A mostly helical surface with aromatic and methionine side chains scattered among charged ones poses a double problem: a binder has to cover the greasy parts without burying a charge that has no partner. That was the situation at this site on a DUF6074 family protein from Phyllobacteriaceae. All structures and binding effects here were computed rather than measured, and could be mistaken.

The target: MQSTVTAFPLSRQQKLVRGIADVLRCKRGDDATLFWRDAAKALMQNLIARGVDARSAQDEVRGLFYAVMGEMEADVQAQKGRAPF

The starting binder, a 124-residue nanobody: QVKLEESGGGLVQAGGSLRLSCAASERTLSLYPMAWFRQAPGAEREFVAVIDVVFDEIYYADSVKGRFTISRDNAKVTVYLQMNNLKREDTAVYFCAVLREPGSLTAPEDYDYWGQGTQVTVSS

Backbone model:
């Protein structure tokens, strides 16, 4: 029998995207890398536990990664435009 | 201004080894998939290897699997390609690239940032 896993894509959950971006703004270099590796692992495990197949789970977390990085990149450009007068 | 700089190419006898390096100008690039591609004269650019730090995944083209090893220095934004048991068909310009937009890990047309390339020539 079919099992329907209705999931709102992680990349479109604005609270999640912004929340992760906020944490990453406080991290530099290797700390950001370690954070992402840990977060990706935890999110993958959670999705798989809820019945998402491994490939779909990876696609979701990768989409989230790009959404967060895009949010942070937009913030950097905005700050540069408002940087020293 | 993102810059990728390859080094380590050169002339080597068949059966020999080379280690290519790719240094990125910005530290955040290490969070994106980084790949090696190669292009022989008159051929299209072909995928060689990719390392994806976020998912701790590594993929190789079938033609190099078991002979080439991609790795990354966690302390630097540097990706390496260790090439062992080199063959004449490995002769090509090798390019480092970064996938900064969602796309296929193995499709060169999806990669956004490219280095200038480093020549590898394998003599008989």
């Amino acid at each position: 029998m079919q099992s329907t896993v209705t999931a709102f894509p992680l990349s479109r959950q604005q609270k999640l995207v912004r929340g992760i971006a906020d944490v990453l703004r406080c991290k530099r270099g290797d700390d950001a890398t370690l954070f992402w590796r840990d977060a990706a692992k935890a999110l993958m495990q959670n999705l798989i536990a809820r019945g998402v197949d491994a490939r779909s789970a990876q696609d979701e977390v990768r989409g989230l990664f790009y959404a967060v990085m895009g949010e942070m990149e937009a913030d950097v450009q905005a700050q540069k435009g408002r940087a020293p007068f | 201004q993102v810059k990728l700089e390859e080094s380590g190419g050169g002339l080597v006898q068949a059966g020999g080894s080379l280690r290519l390096s790719c240094a990125a100008s910005e530290r955040t690039l290490s969070l994106y998939p980084m790949a090696w591609f190669r292009q022989a004269p008159g051929a299209e650019r072909e995928f060689v290897a990719v390392i994806d730090v976020v998912f701790d995944e590594i993929y190789y083209a079938d033609s190099v699997k078991g002979r080439f090893t991609i790795s990354r220095d966690n302390a630097k934004v540097t990706v390496y390609l260790q090439m062992n048991n080199l063959k004449r068909e490995d002769t090509a310009v090798y390019f480092c690239a970064v996938l900064r937009e969602p796309g296929s890990l193995t499709a060169p047309e999806d990669y956004d940032y490219w280095g200038q390339g480093t020549q590898v020539t394998v003599s008989s």

Numbering runs sequentially along each chain, without an antibody scheme, and mutations always refer to the binder. The starting design could not be placed reliably on the target.

The first mutant combined Y32F in CDR1 with F55Y in CDR2, removing one hydroxyl and adding another, at positions with no established contacts. The pair was predicted to render the binder less potent. Its placement remained uncertain, leaving no structural explanation.

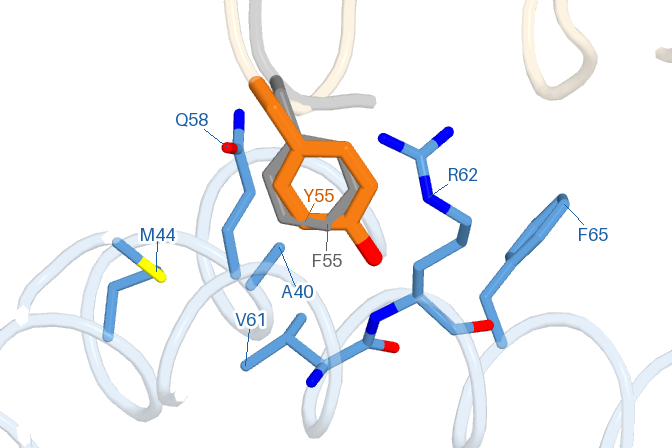
F55Y near the target's V61, R62 and F65, with the old side chain gray, the new one orange and target residues blue. In every panel, a dashed line is a polar contact in that particular model; a bond that most other predictions lack is treated as absent in the text.

R27D and T28F reversed a charge and added a ring in CDR1, again with no known contacts to lose. The predicted effect on affinity was beneficial, and this became the parent sequence. The binder now settled into a defined position, with F28 against the target's E73 and D27 making no consistent contact. The ring may have supplied an anchor, although the two mutations were not separated.

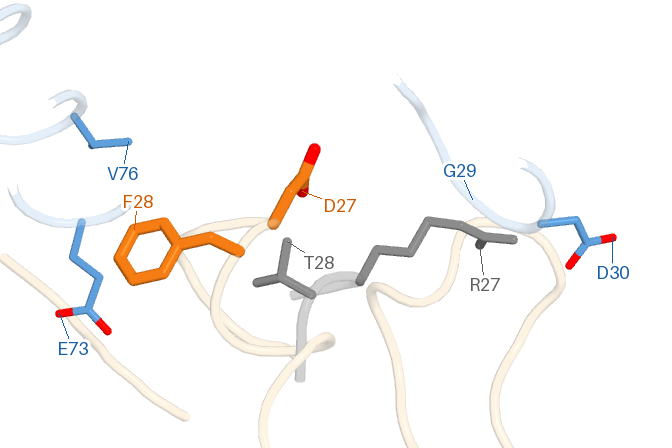
T28F and R27D near the target's G29, D30, E73 and V76.

Next came D52N in CDR2 and E101R in CDR3. D52 had formed a salt bridge with the target's R62, while E101 only grazed its Y66. The mutant was predicted to outperform the parent sequence and replaced it. N52 and R101 merely brushed those same partners, but the binder shifted: its F28 reached the target's M69, and its V53 met T33 and made a backbone hydrogen bond to R37. Binder contacts from V54 to R62, F55 to Q58 and L99 to Y66 were lost. The new seating presumably outweighed the sacrificed salt bridge.

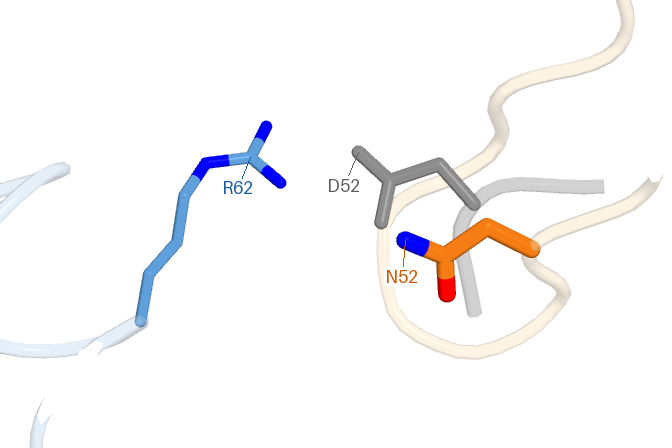
D52N beside the target's R62.

F55Q and R100F removed a CDR2 ring lying on the target's V61, R62 and F65, and a CDR3 salt bridge to its E73. In predicted binding, the mutant was far inferior to the parent sequence. No dependable complex emerged, plausibly because hydrophobic cover and a charge pair had gone together.

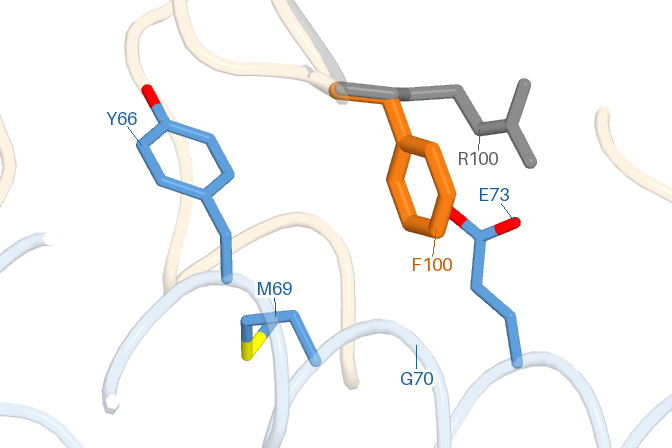
R100F laid onto the earlier design's pose, with the target's Y66, M69, G70 and E73.

Y32E, V53T and R100Y touched all three loops. Y32 had rested on the target's F65, Y66, M69 and E73, hydrogen-bonding to the last; V53 had contacted T33 and R37, and R100 had paired with E73. The computed verdict was severe impairment, with no clear binding position. Putting an acid near the target's E73 while withdrawing its positive partner probably caused repulsion.

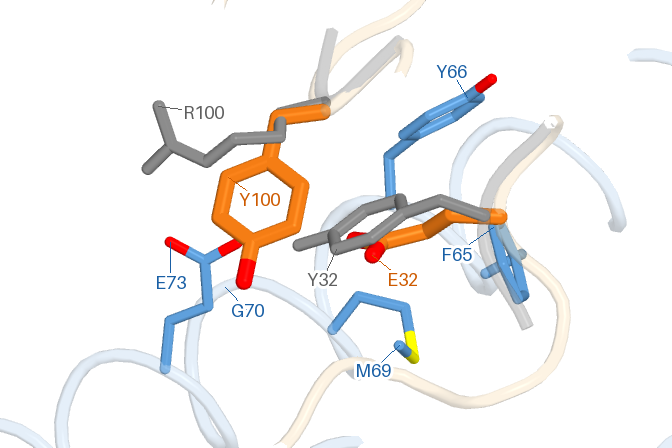
Y32E and R100Y laid onto the earlier design's pose, with the target's F65, Y66, M69, G70 and E73.

D27L and F55Y altered a light contact with the target's R28 and the ring over its V61, R62 and F65. They were predicted to render the binder much less potent, and its orientation became uncertain. Leucine cannot complement an arginine's charge, and a buried hydroxyl needs a partner, so either could have been responsible.

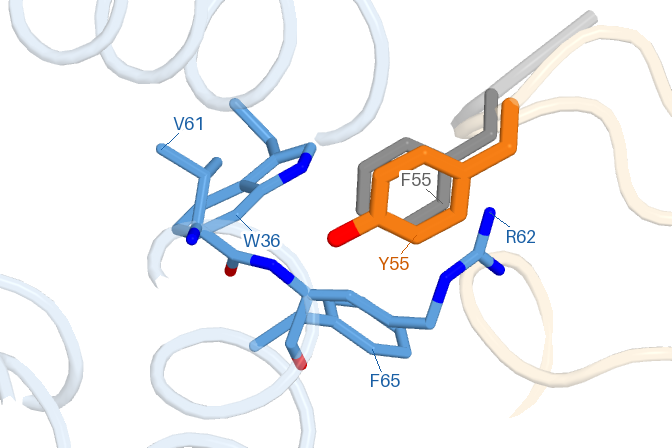
F55Y among the target's W36, V61, R62 and F65.

Y32P replaced the tyrosine spanning the target's F65 to E73, while D56E lengthened a CDR2 acid paired with its R37. The expected effect on affinity was strongly detrimental. The model found no stable arrangement, perhaps because proline both removed the aromatic face and constrained the loop.

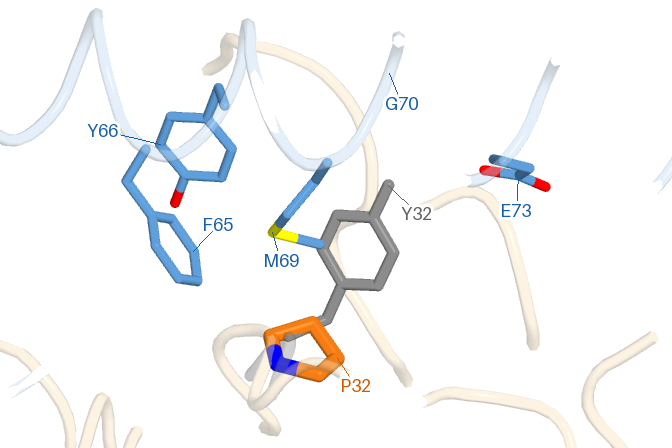
Y32P facing the target's F65, Y66, M69, G70 and E73.

Y32F was then paired with Y113D in CDR3. Y32 had hydrogen-bonded to the target's E73, which Y113 only skimmed. This mutant was predicted to perform far worse than the parent sequence, and could not be placed with confidence. Keeping the ring was not enough here; E73 would have lost a donor and gained a like-charged neighbor.

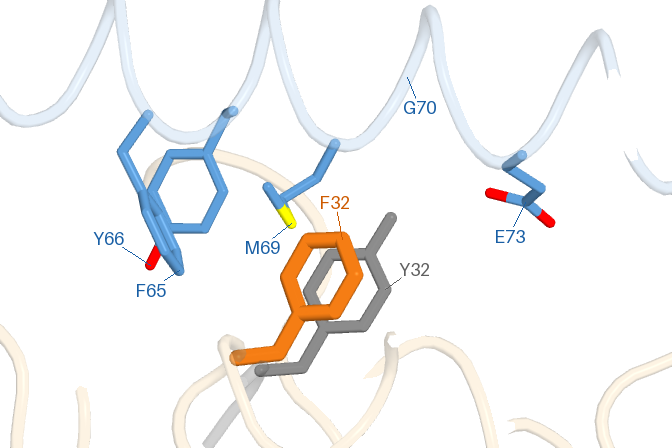
Y32F facing the target's F65, Y66, M69, G70 and E73.

F28N and D56T replaced the ring lying across the target's M69, M72, E73 and V76 and the acid bridging to its R37. The mutant was computed to be an inferior binder. It stayed docked, but neither new side chain held a contact. The binder gained hydrogen bonds from E57 to the target's Q58 and from L99's backbone to Y66, while losing those from Y32 to E73 and R72 to T33, along with V54's packing on F65. The small polar replacements apparently loosened the wider fit.

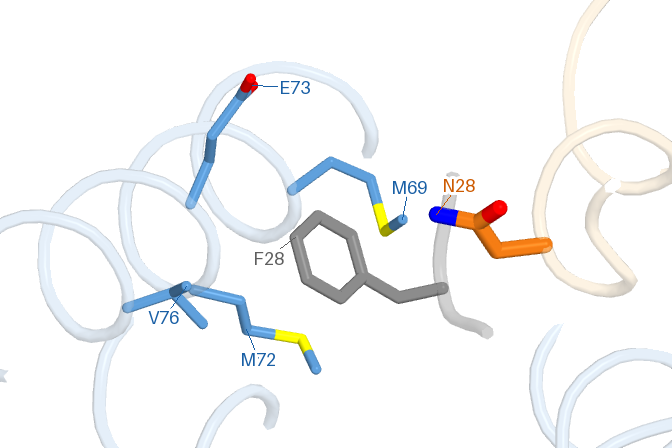
F28N beside the target's M69, M72, E73 and V76.

D27R, V53P and R101F changed residues lightly touching the target's R28 and Y66, as well as the valine whose backbone bonded to its R37. The predicted verdict was major impairment, without a trustworthy complex. Arginine at 27 would face a basic stretch of the target, and proline could have distorted CDR2.

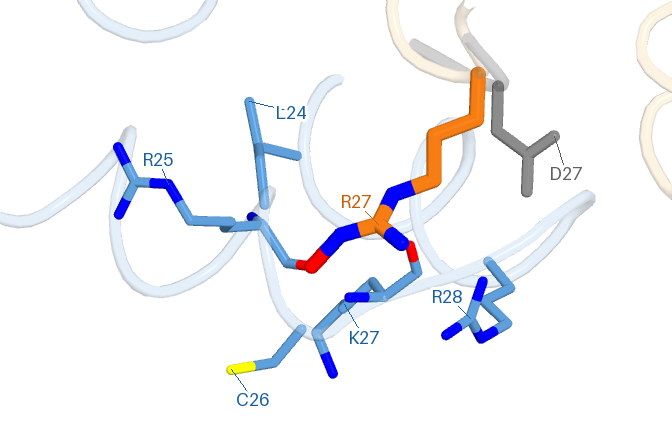
D27R beside the target's L24, R25, C26, K27 and R28.

L31I, Y32L and R100F came together. In CDR1, L31 had nestled against the target's A32, T33, F65 and M69, while Y32 and R100 both bonded to its E73. The combination was predicted to render the binder far less potent, and no definite placement survived. Stripping E73 of these polar partners was a likely cost, which obscured any effect of isoleucine's different branching.

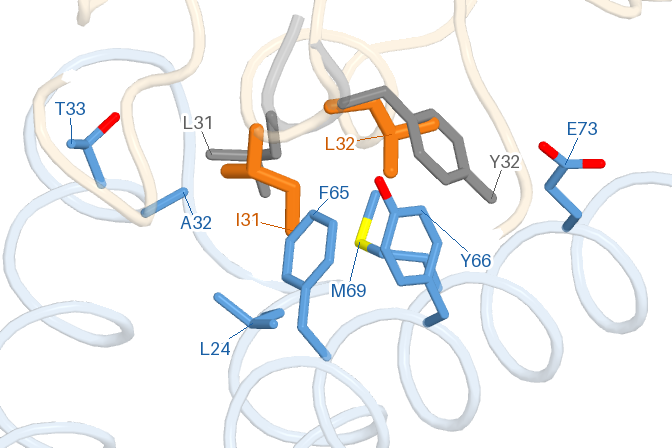
L31I and Y32L laid onto the earlier design's pose, with the target's L24, A32, T33, F65, Y66, M69 and E73.

Y32W enlarged the ring on the target's F65, Y66, M69 and E73, and E57D shortened a CDR2 acid salt-bridged to its R62. The modelled effect on affinity was detrimental, and the docking was unresolved. Both mutations kept the general chemistry, suggesting that shape or reach mattered.

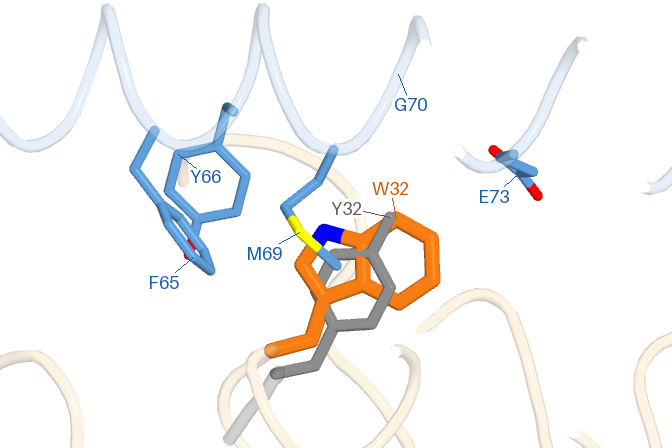
Y32W facing the target's F65, Y66, M69, G70 and E73.

E26I and P33L, both in CDR1, replaced a salt-bridge partner of the target's K80 and a proline at the edge of its Y66. The mutant was expected to bind less well than the parent sequence and lacked a reliable orientation. Added hydrophobicity presumably did not repay the lost charge pair or loop rigidity.

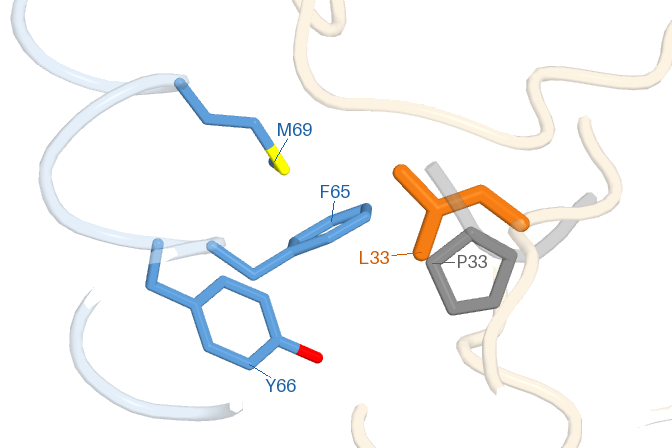
P33L near the target's F65, Y66 and M69.

F28S and V53I shrank the side chain covering the target's M69, M72, E73 and V76 and enlarged the one against its T33. Predicted binding was inferior to that of the parent sequence. There were no dependable contacts to inspect, but serine, like asparagine, would have left that largely nonpolar patch uncovered.

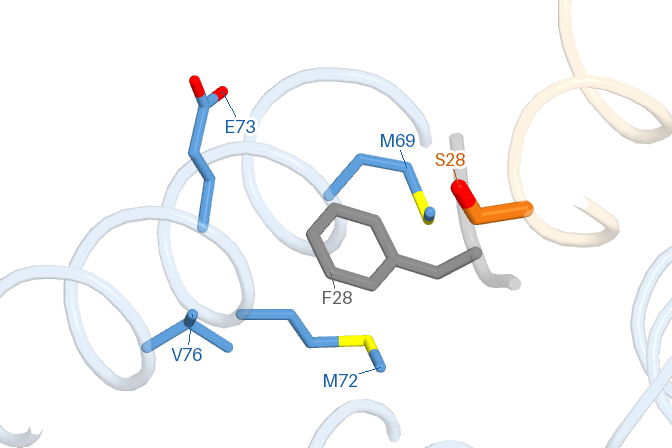
F28S, from the mutant with V53I, beside the target's M69, M72, E73 and V76.

F28S was also combined with V53P, affecting the same patch and the backbone bond to the target's R37. The computed verdict was impairment, again without a settled position. The missing ring was the common factor, although neither replacement at 53 could be assumed harmless.

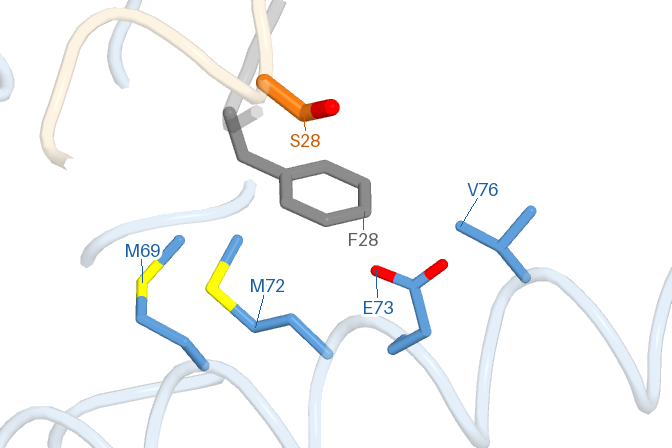
F28S, from the mutant with V53P, beside the target's M69, M72, E73 and V76.

V54A in CDR2 arrived with S104R and Y113R in CDR3. V54 had leaned on the target's W36 and F65, S104 had no regular partner, and Y113 had grazed its E73. The mutations were predicted to render the binder much more potent, and this became the parent sequence. A54 kept the contact with F65 and made a backbone hydrogen bond to W36. Elsewhere, the binder's L29 met the target's E73, D56 packed against R37, and framework R72 bonded to the backbone of G29. Alanine may have let CDR2 sit closer. Neither new arginine held a contact, but a longer-range electrostatic contribution could not be excluded.

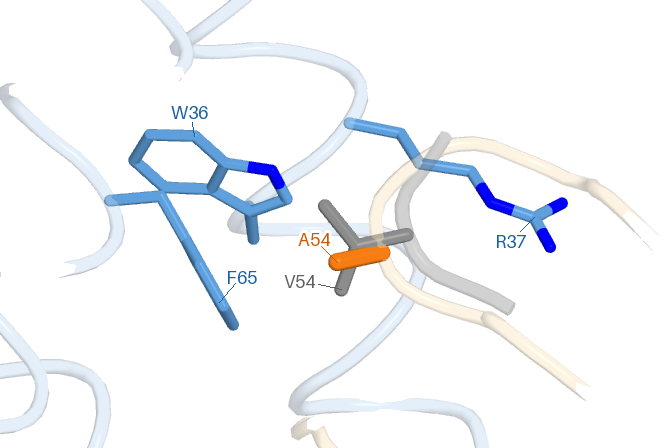
V54A beside the target's W36, R37 and F65.

E57F and L99Y replaced the acid paired with the target's R62 and a CDR3 leucine just reaching its Y66. The predicted effect on affinity was strongly detrimental. F57 found no lasting partner, Y99 touched Y66 no more than leucine had, and the binder's R72 lost its packing on the target's G29. A salt bridge had apparently been surrendered for little in return.

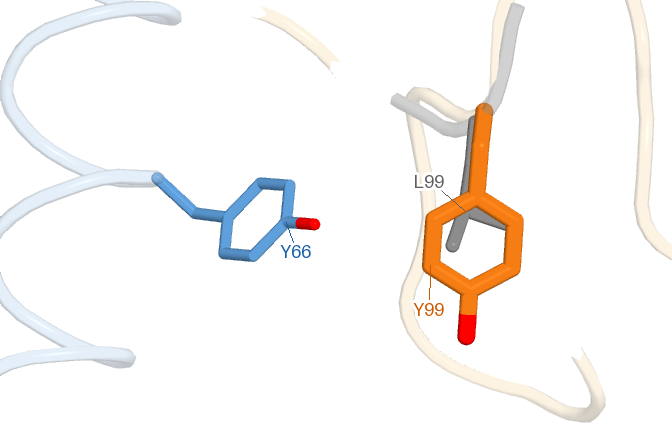
L99Y beside the target's Y66.

The best design therefore carried R27D, T28F, D52N, V54A, E101R, S104R and Y113R. It had a confidently modelled interface and was predicted to bind far better than the start.

Its sequence: QVKLEESGGGLVQAGGSLRLSCAASEDFLSLYPMAWFRQAPGAEREFVAVINVAFDEIYYADSVKGRFTISRDNAKVTVYLQMNNLKREDTAVYFCAVLRRPGRLTAPEDYDRWGQGTQVTVSS

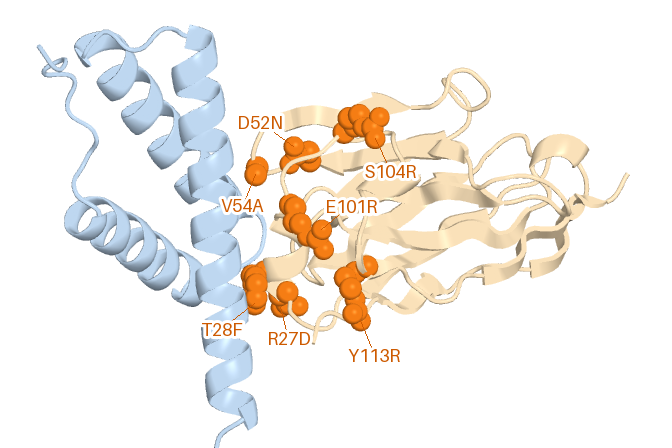
The whole final complex, with the target pale blue, the binder pale orange and side chains that differ from the start as orange spheres.

The predictions favored a hydrophobic center supplied by CDR1 and CDR2. The binder's F28 covered the target's M69, M72 and V76; L31 reached L24, A32, F65 and M69; Y32 lay on F65, Y66 and M69 with a hydrogen bond to E73; and F55 covered W36, V61 and F65. Valine at 53 and a small residue at 54 accompanied backbone bonds to the target's R37 and W36, while the binder's P102 rested on Y66.

Around that center, the predictions favored matched charges: binder acids at 26, 27, 56 and 57 for the target's K80, R28, R37 and R62, and binder arginines at 100 and framework position 72 for its E73 and D30. They disfavored small polar residues at 28, every replacement tried at 32, 53 and 55, additional acids near the target's E73, and exchanging salt bridges for hydrophobic bulk. Because mutations always came in groups, these preferences are inferences from combinations, best supported where a position was changed repeatedly.